Substitutions in a minibinder against a Hymenobacter YdeI/OmpD-associated protein

A loop tryptophan was the most distinctive residue of the site, a stretch of strands and loops rich in acidic side chains. The target was a Hymenobacter protein annotated as bacteriocin-protection, YdeI or OmpD-associated, possibly a single domain of it, and the binder was a helical minibinder of 75 residues.

Target sequence: MSDSSEQRFEATLELDSTDGGVLIVMPFDVPTVFAPQRAPFHVRGTLDGFPFRLTLIQNKEGEYTLPVNKQLRNTINKSWTSDVQVVIGLDIDEGPMELPEDLERVLRTAGMRSKFDALAYPHRREYVQWIERAKKPETRTRRVQEALELISAGKKLG

Starting binder sequence: SPRLTGAQKAAVAEARRKFKEPLRSGAGTYAEVAADLFANMDELIKDLSFGEKFPIRKEYTQILGELSQINEAQQ

The two are predicted to dock like this:
């Protein structure tokens, strides 16, 4: 597992001045530390040892923030003003991504799972999200087949 | 992590005093005073490195918590 850009720090749970949401402001220059990755920054790590996978949100001052929803706050048993121990890095999955069963089966049957896994994480996520947004089964089946064709051709979605 | 400078400590101490008075006296609402607190912090940190901002953000979050408690006590 590569973690050369992984950051470890203590931070305070803050309130967003505009909507009152609870967040952590990154105490480092995110684009520099996570280069060459560009926004959006999909991240993973732990808060007080509890795992998370989230996307950083840029505030109006240009700083990157990690939203800390109520479920996560309940899990760590902390509220705003409290300090938390943060481990955070790019969500670069070095192992297989867990896929919807139909996509995984089609990729495996066609021998394309390893080619899919070689895609950068944002592209893998785009395929999964595109397939899961399909409301009708016929549309979903078509999107799974289209994904297979694009991956086989070495192409990205979009 | 960087510690606050003497000037920064003085600015934080002043902010802690400055923003409680309008709330205690009723001269400002919690929302107005909180917005002024954030503006005050933003001005203090605008030219600092990311590491230098962290201890200031921590102090200002604690001040906001204190304002929240004053507001709650007045409800």
């Amino acid at each position: 597992m590569s973690d050369s850009s992984e950051q470890r720090f203590e931070a305070t749970l803050e309130l967003d001045s505009t909507d009152g949401g609870v967040l952590i402001v990154m105490p480092f220059d995110v684009p520099t530390v996570f280069a060459p990755q560009r926004a959006p920054f999909h991240v993973r790590g732990t808060l007080d040892g509890f795992p998370f996978r989230l996307t950083l949100i840029q505030n109006k001052e240009g700083e990157y923030t990690l939203p800390v929803n109520k479920q996560l706050r309940n899990t760590i048993n902390k509220s705003w003003t409290s300090d938390v121990q943060v481990v955070i890095g790019l969500d670069i999955d070095e192992g297989p991504m867990e896929l919807p069963e139909d996509l995984e089966r089609v990729l495996r049957t066609a021998g394309m799972r390893s080619k899919f896994d070689a895609l950068a994480y944002p592209h893998r996520r785009e395929y999964v999200q595109w397939i899961e947004r399909a409301k009708k089964p016929e549309t979903r089946t078509r999107r799974v087949q289209e994904a297979l064709e694009l991956i086989s051709a070495g192409k990205k979605l979009g | 992590s960087p510690r606050l400078t003497g000037a920064q400590k003085a600015a934080v101490a002043e902010a802690r005093r400055k923003f409680k008075e309008p709330l205690r006296s009723g001269a400002g609402t919690y929302a107005e005073v909180a917005a002024d607190l954030f503006a005050n912090m933003d001005e203090l940190i605008k030219d600092l490195s990311f590491g230098e901002k962290f201890p200031i953000r921590k102090e200002y979050t604690q001040i906001l918590g204190e304002l929240s408690q004053i507001n709650e006590a007045q409800q």

All structures and binding changes here were computed predictions, not measurements. Each design was built on and compared with the baseline, the best binder up to that point. In the starting model, binder helix 3 supplied most of the contacts, while Phe38 and Asp42 of helix 2 lay by target Ser17 and Glu61, respectively.

The p.Lys58Gln design was predicted to bind the target far worse. Binder Lys58, on helix 3, had formed a salt bridge with target Asp83, and with glutamine the binder could not be placed reliably. A neutral amide was probably a poor replacement for that charge pair.

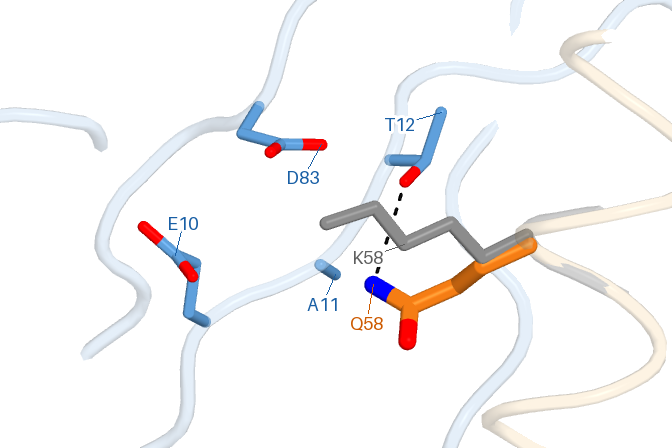
Close-up of p.Lys58Gln, with the old side chain in gray, the new one in orange and target Glu10, Ala11, Thr12 and Asp83 in blue. In every panel, a dashed line is a polar contact in that particular model; the text follows the consensus of the predictions, so the two can differ.

For predicted binding, p.Thr61Tyr was very harmful. Binder Thr61, on helix 3, had nestled against target Thr12, Glu14 and Thr81, whereas the tyrosine design had no dependable binding mode. The ring was likely too large for a spot so close to the strands.

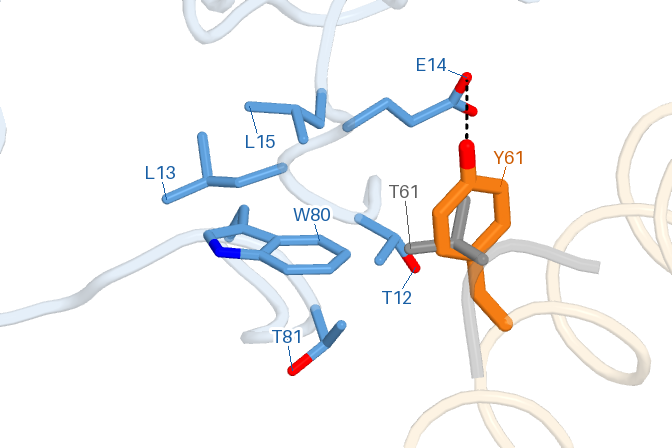
The p.Thr61Tyr substitution beside target Thr12, Glu14, Trp80 and Thr81.

In the model, p.Phe50Trp rendered the binder less potent. Binder Phe50, on helix 3, had rested on target loop residues Phe28 and Asp29. With tryptophan the docking became uncertain, perhaps because the larger ring fitted that loop poorly.

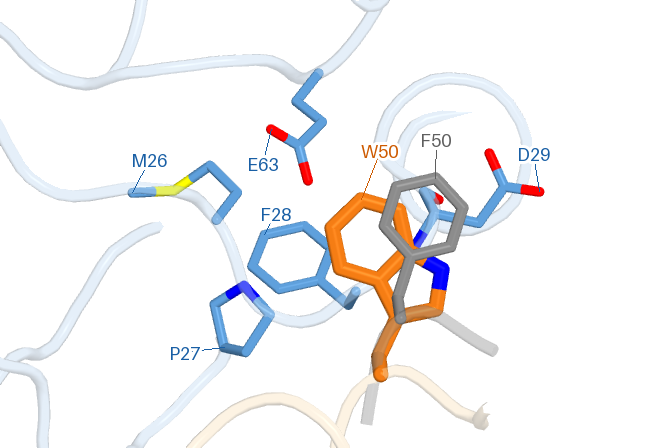
The p.Phe50Trp substitution beside target Pro27, Phe28 and Asp29.

Compared with the baseline, the binder carrying p.Ile56Val showed a gain in predicted affinity, and it became the new baseline. Neither residue at this helix 3 position touched the target consistently, so the contacts did not explain the gain.

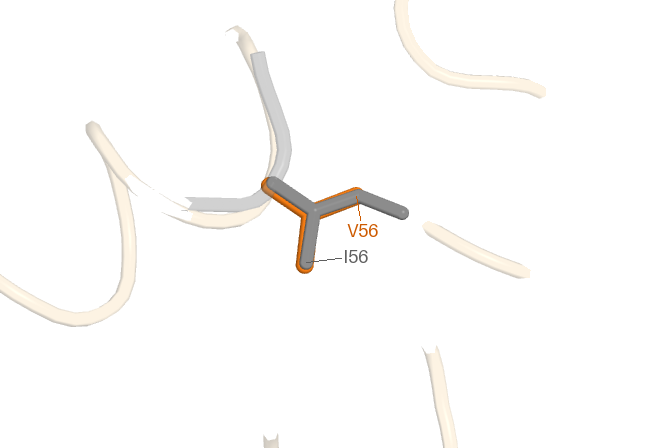
The p.Ile56Val substitution, with no target residue near enough to draw.

Once p.Arg57His was in the sequence, computed affinity was far lower. Binder Arg57, on helix 3, had lain against target Glu14 and Val25 and formed salt bridges with Glu14 and Glu63. No trustworthy complex emerged with histidine, which is shorter and mostly uncharged and presumably could not link the glutamates.

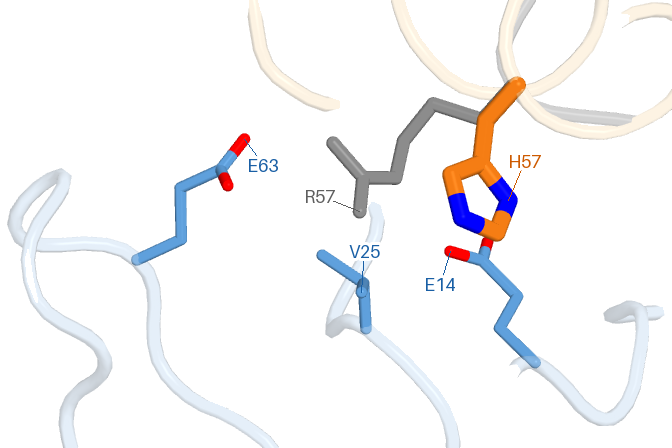
The p.Arg57His design laid onto the baseline pose, with target Glu14, Val25 and Glu63.

The p.Phe54Asn design was predicted to bind worse. On helix 3, binder Phe54 had contacted target Ala11 in the baseline, while asparagine contacted Pro27 instead. A polar amide may have been ill suited to these nonpolar neighbors.

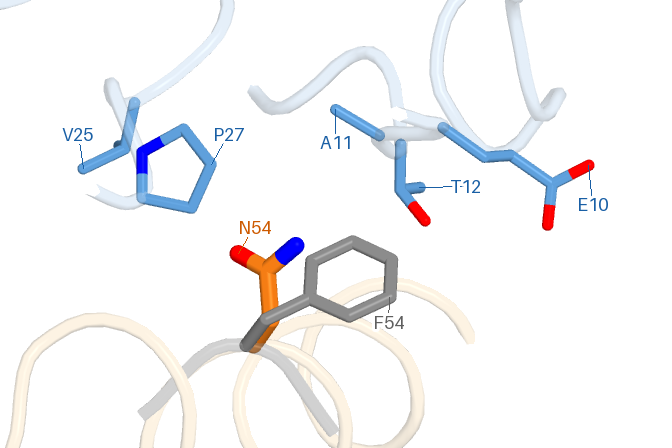
The p.Phe54Asn substitution near target Ala11, Val25 and Pro27.

For modelled binding, p.Phe50Arg was severely detrimental. In the baseline, binder Phe50 covered target Pro27, Phe28 and Asp29, but arginine left the binder's placement unresolved. Any attraction to Asp29 apparently did not compensate for putting a long, charged chain on a partly nonpolar loop.

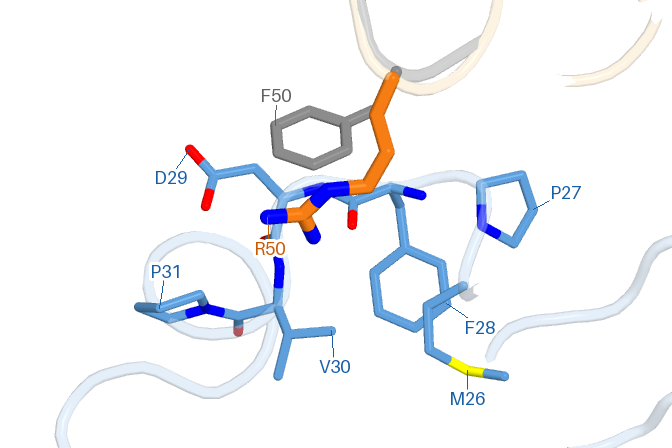
The p.Phe50Arg design laid onto the baseline pose, with target Met26 through Pro31.

The p.Phe50Leu substitution rendered the binder far less potent in the prediction. The ring's contacts with target Pro27, Phe28 and Asp29 gave way to an uncertain complex, suggesting that hydrophobicity alone was insufficient here.

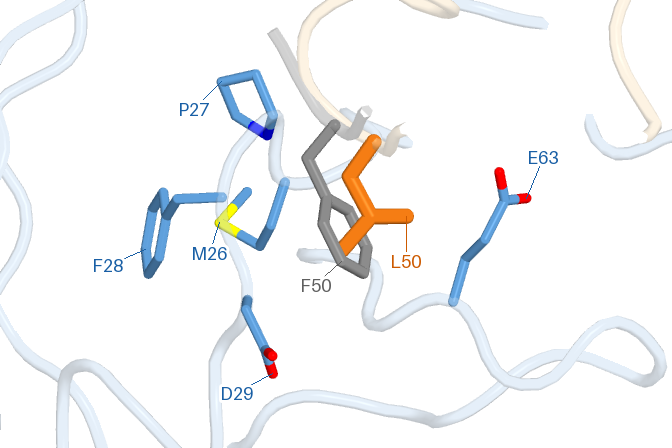
The p.Phe50Leu substitution near target Met26 through Asp29.

Relative to the baseline, p.Phe50Pro brought a gain in predicted affinity and was carried forward. Proline kept the contacts with target Pro27 and Phe28 and gave up Asp29, while binder Gly51 gained a backbone-to-backbone hydrogen bond with target Pro27. Proline is well tolerated at the start of a helix, and its compact, rigid ring may have let the backbones approach in a way the longer side chains had not.

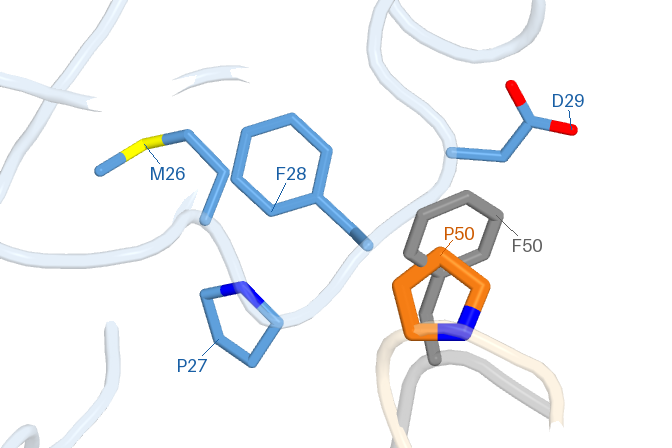
The p.Phe50Pro substitution near target Met26 through Asp29.

With p.Leu64Gln in the sequence, expected affinity was much lower. Binder Leu64, on helix 3, had packed against target Leu15 and Trp80, and glutamine retained only Trp80. Binder Phe38 also lost its contact with target Ser17, and binder Arg57 its packing against target Glu14. Weakening this hydrophobic patch seemed to loosen the wider interface.

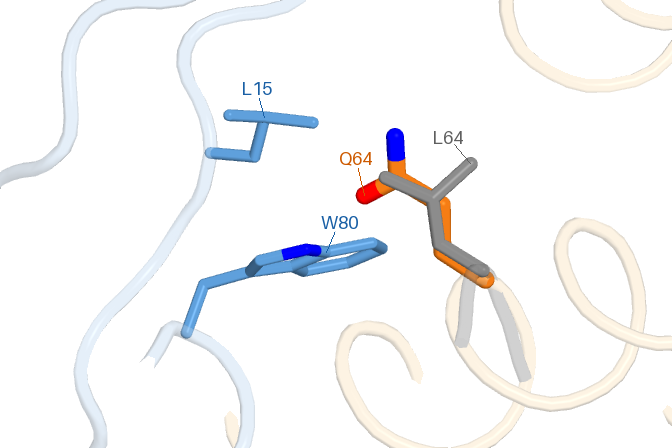
The p.Leu64Gln substitution beside target Leu15 and Trp80.

The p.Gly51Ala design was predicted to bind far better and became the baseline. Both residues made the same backbone hydrogen bond with target Pro27, so the contacts did not account for the difference. Alanine favors helices more than glycine does and may have steadied the start of helix 3.

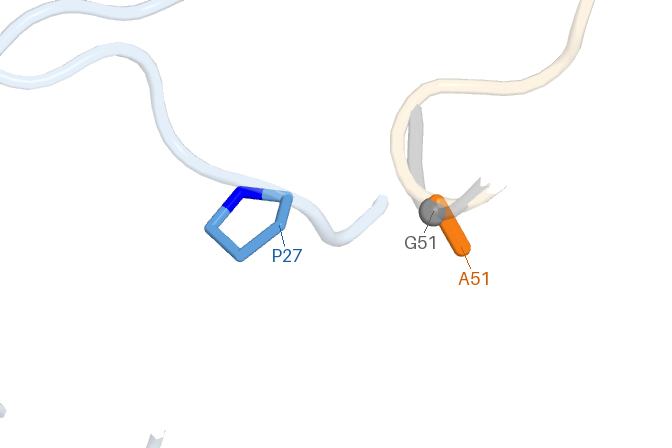
The p.Gly51Ala substitution beside target Pro27.

For predicted binding, p.Phe54Ala was essentially inconsequential, and it was not kept. The ring's contact with target Ala11 disappeared, and alanine only grazed target Pro27. Taken with the asparagine design, built on an earlier baseline, this suggested that the position tolerated lost bulk better than added polarity.

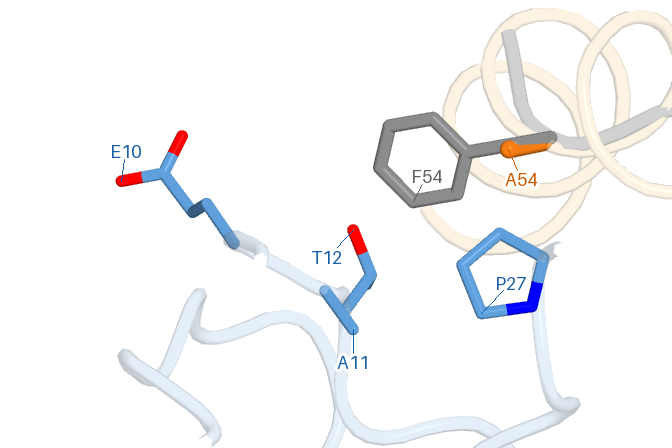
The p.Phe54Ala substitution near target Glu10, Ala11, Thr12 and Pro27.

As modelled, p.Gln62Ala made the binder less potent. Binder Gln62, on helix 3, had hydrogen-bonded to the backbone of target Thr81, while alanine made no persistent contact. Losing that bond was the likely cost.

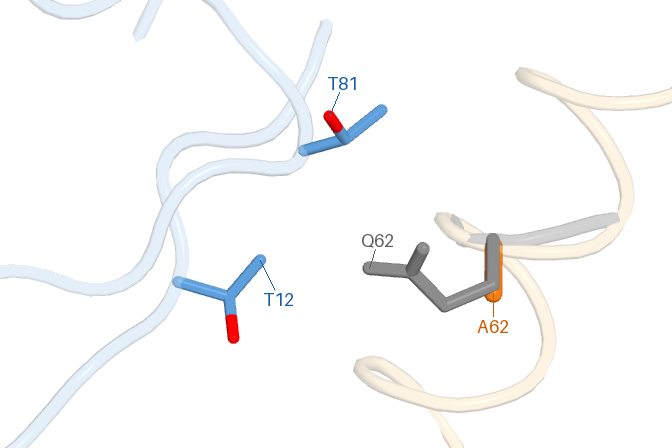
The p.Gln62Ala substitution beside target Thr12 and Thr81.

Against the baseline, the binder carrying p.Arg57Lys showed a large loss of predicted affinity. Arginine's salt bridges with target Glu14 and Glu63 gave way to an unreliable docking, although the charge was conserved. The reach and broad hydrogen-bonding edge of the guanidinium group probably mattered too.

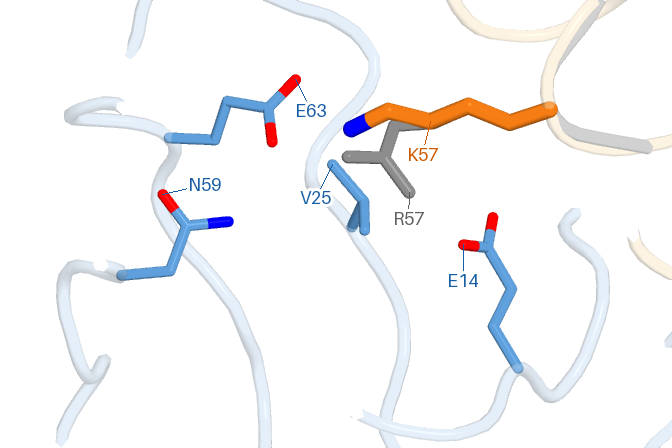
The p.Arg57Lys design laid onto the baseline pose, with target Glu14, Val25, Asn59 and Glu63.

Once p.Phe19His was introduced, computed affinity was about unchanged, and the baseline stood. This helix 1 position had no lasting contact with the target with either side chain.

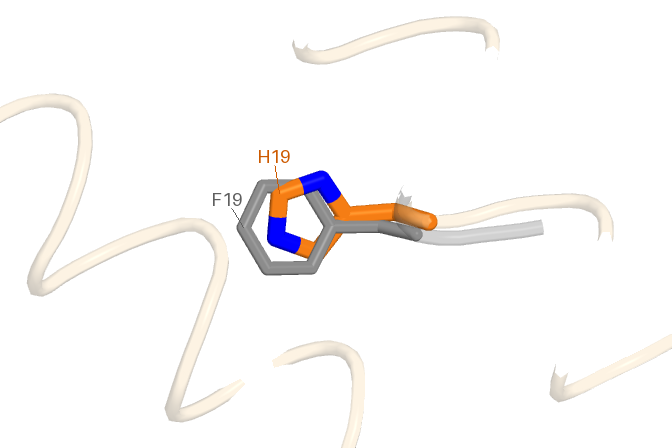
The p.Phe19His substitution, with no target residue near enough to draw.

The p.Asp42Asn design was predicted to bind better and was adopted as the baseline. Binder Asp42, on helix 2, had held a negative charge close to target Glu61, whereas asparagine settled against that glutamate. The amide likely removed the repulsion while keeping nearly the same shape.

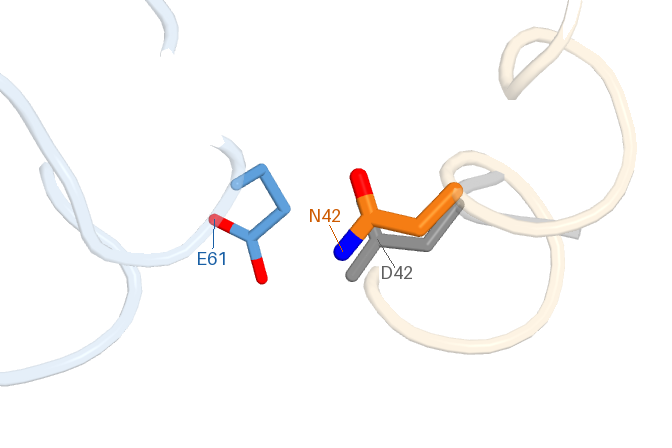
The p.Asp42Asn substitution beside target Glu61.

For modelled binding, p.Arg57Leu was very damaging. No credible complex replaced the one arginine had supported. Leucine might have suited target Val25, but it could offer no salt bridge to Glu14 or Glu63.

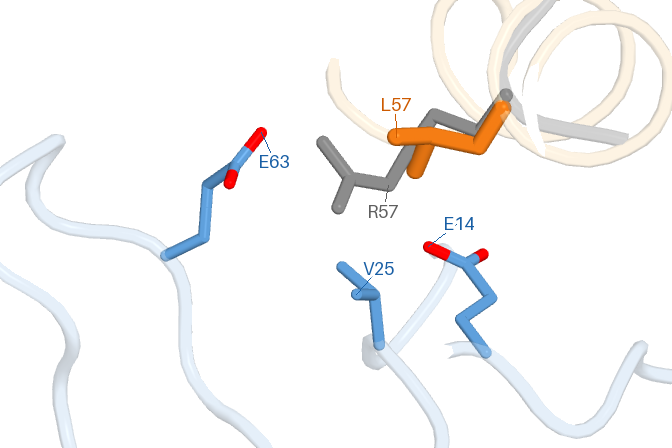
The p.Arg57Leu design laid onto the baseline pose, with target Glu14, Val25 and Glu63.

The p.Lys58Glu substitution left the binder far less potent by prediction. Lysine had paired with target Asp83, and with glutamate the binding mode was undefined. Repulsion may have contributed, though the glutamine design suggested that losing the positive charge was already costly.

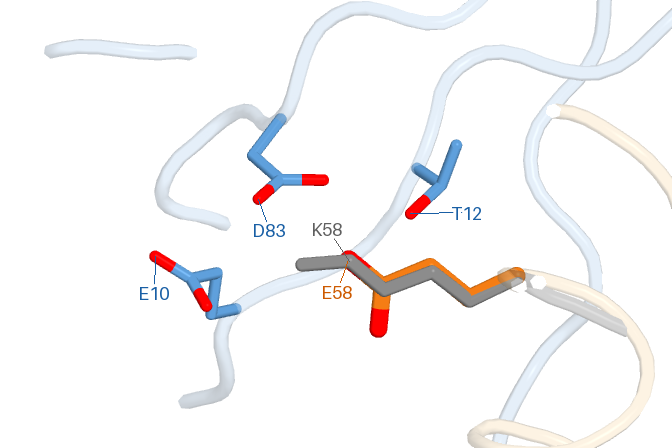
The p.Lys58Glu design laid onto the baseline pose, with target Glu10, Thr12 and Asp83.

Compared with the baseline, p.Lys53Tyr produced a steep loss of predicted affinity. Binder Lys53, on helix 3, had formed a salt bridge with target Glu63. Tyrosine instead leaned on target Val25 and Glu63, and binder Phe54 gained contact with target Pro27. The added packing apparently could not replace the charge pair.

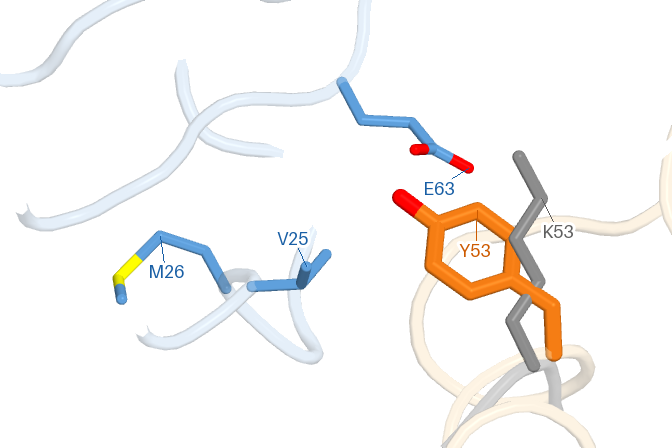
The p.Lys53Tyr substitution near target Val25, Met26 and Glu63.

The best design overall combined p.Asp42Asn, p.Phe50Pro, p.Gly51Ala and p.Ile56Val. It was predicted to bind far better than the starting binder, with a confidently modelled interface.

Final binder sequence: SPRLTGAQKAAVAEARRKFKEPLRSGAGTYAEVAADLFANMNELIKDLSPAEKFPVRKEYTQILGELSQINEAQQ

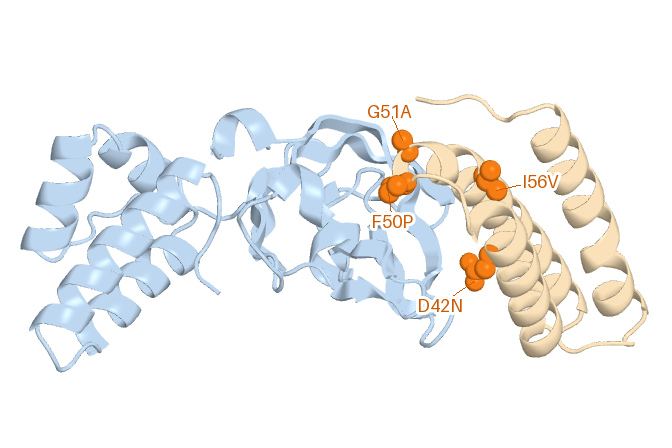
The whole final complex, with the target in pale blue, the binder in pale orange and side chains that differ from the start as orange spheres.

The predictions favored a binder helix that met the target's acidic strands with positive charges: Lys53 for target Glu63, Arg57 for target Glu14 and Glu63, and Lys58 for target Asp83. Further along, they favored a small side chain such as Thr61 against the strands, Gln62 to bond with the backbone of target Thr81, and hydrophobic Leu64 against target Leu15 and Trp80. At the target's Pro27 loop, the preferred binder residues were compact Pro50 and helix-forming Ala51, with a hydrogen bond between the backbones. Neutral Asn42 was preferred beside target Glu61, as was binder Val56 for reasons the contacts did not reveal.

The predictions disfavored removing any of those positive charges, or even exchanging binder Arg57 for lysine. They also argued against a bulky ring at binder position 61, long or bulky side chains at 50, flexible glycine at 51, polar amides at 54 or 64, and an acidic residue facing target Glu61 or Asp83.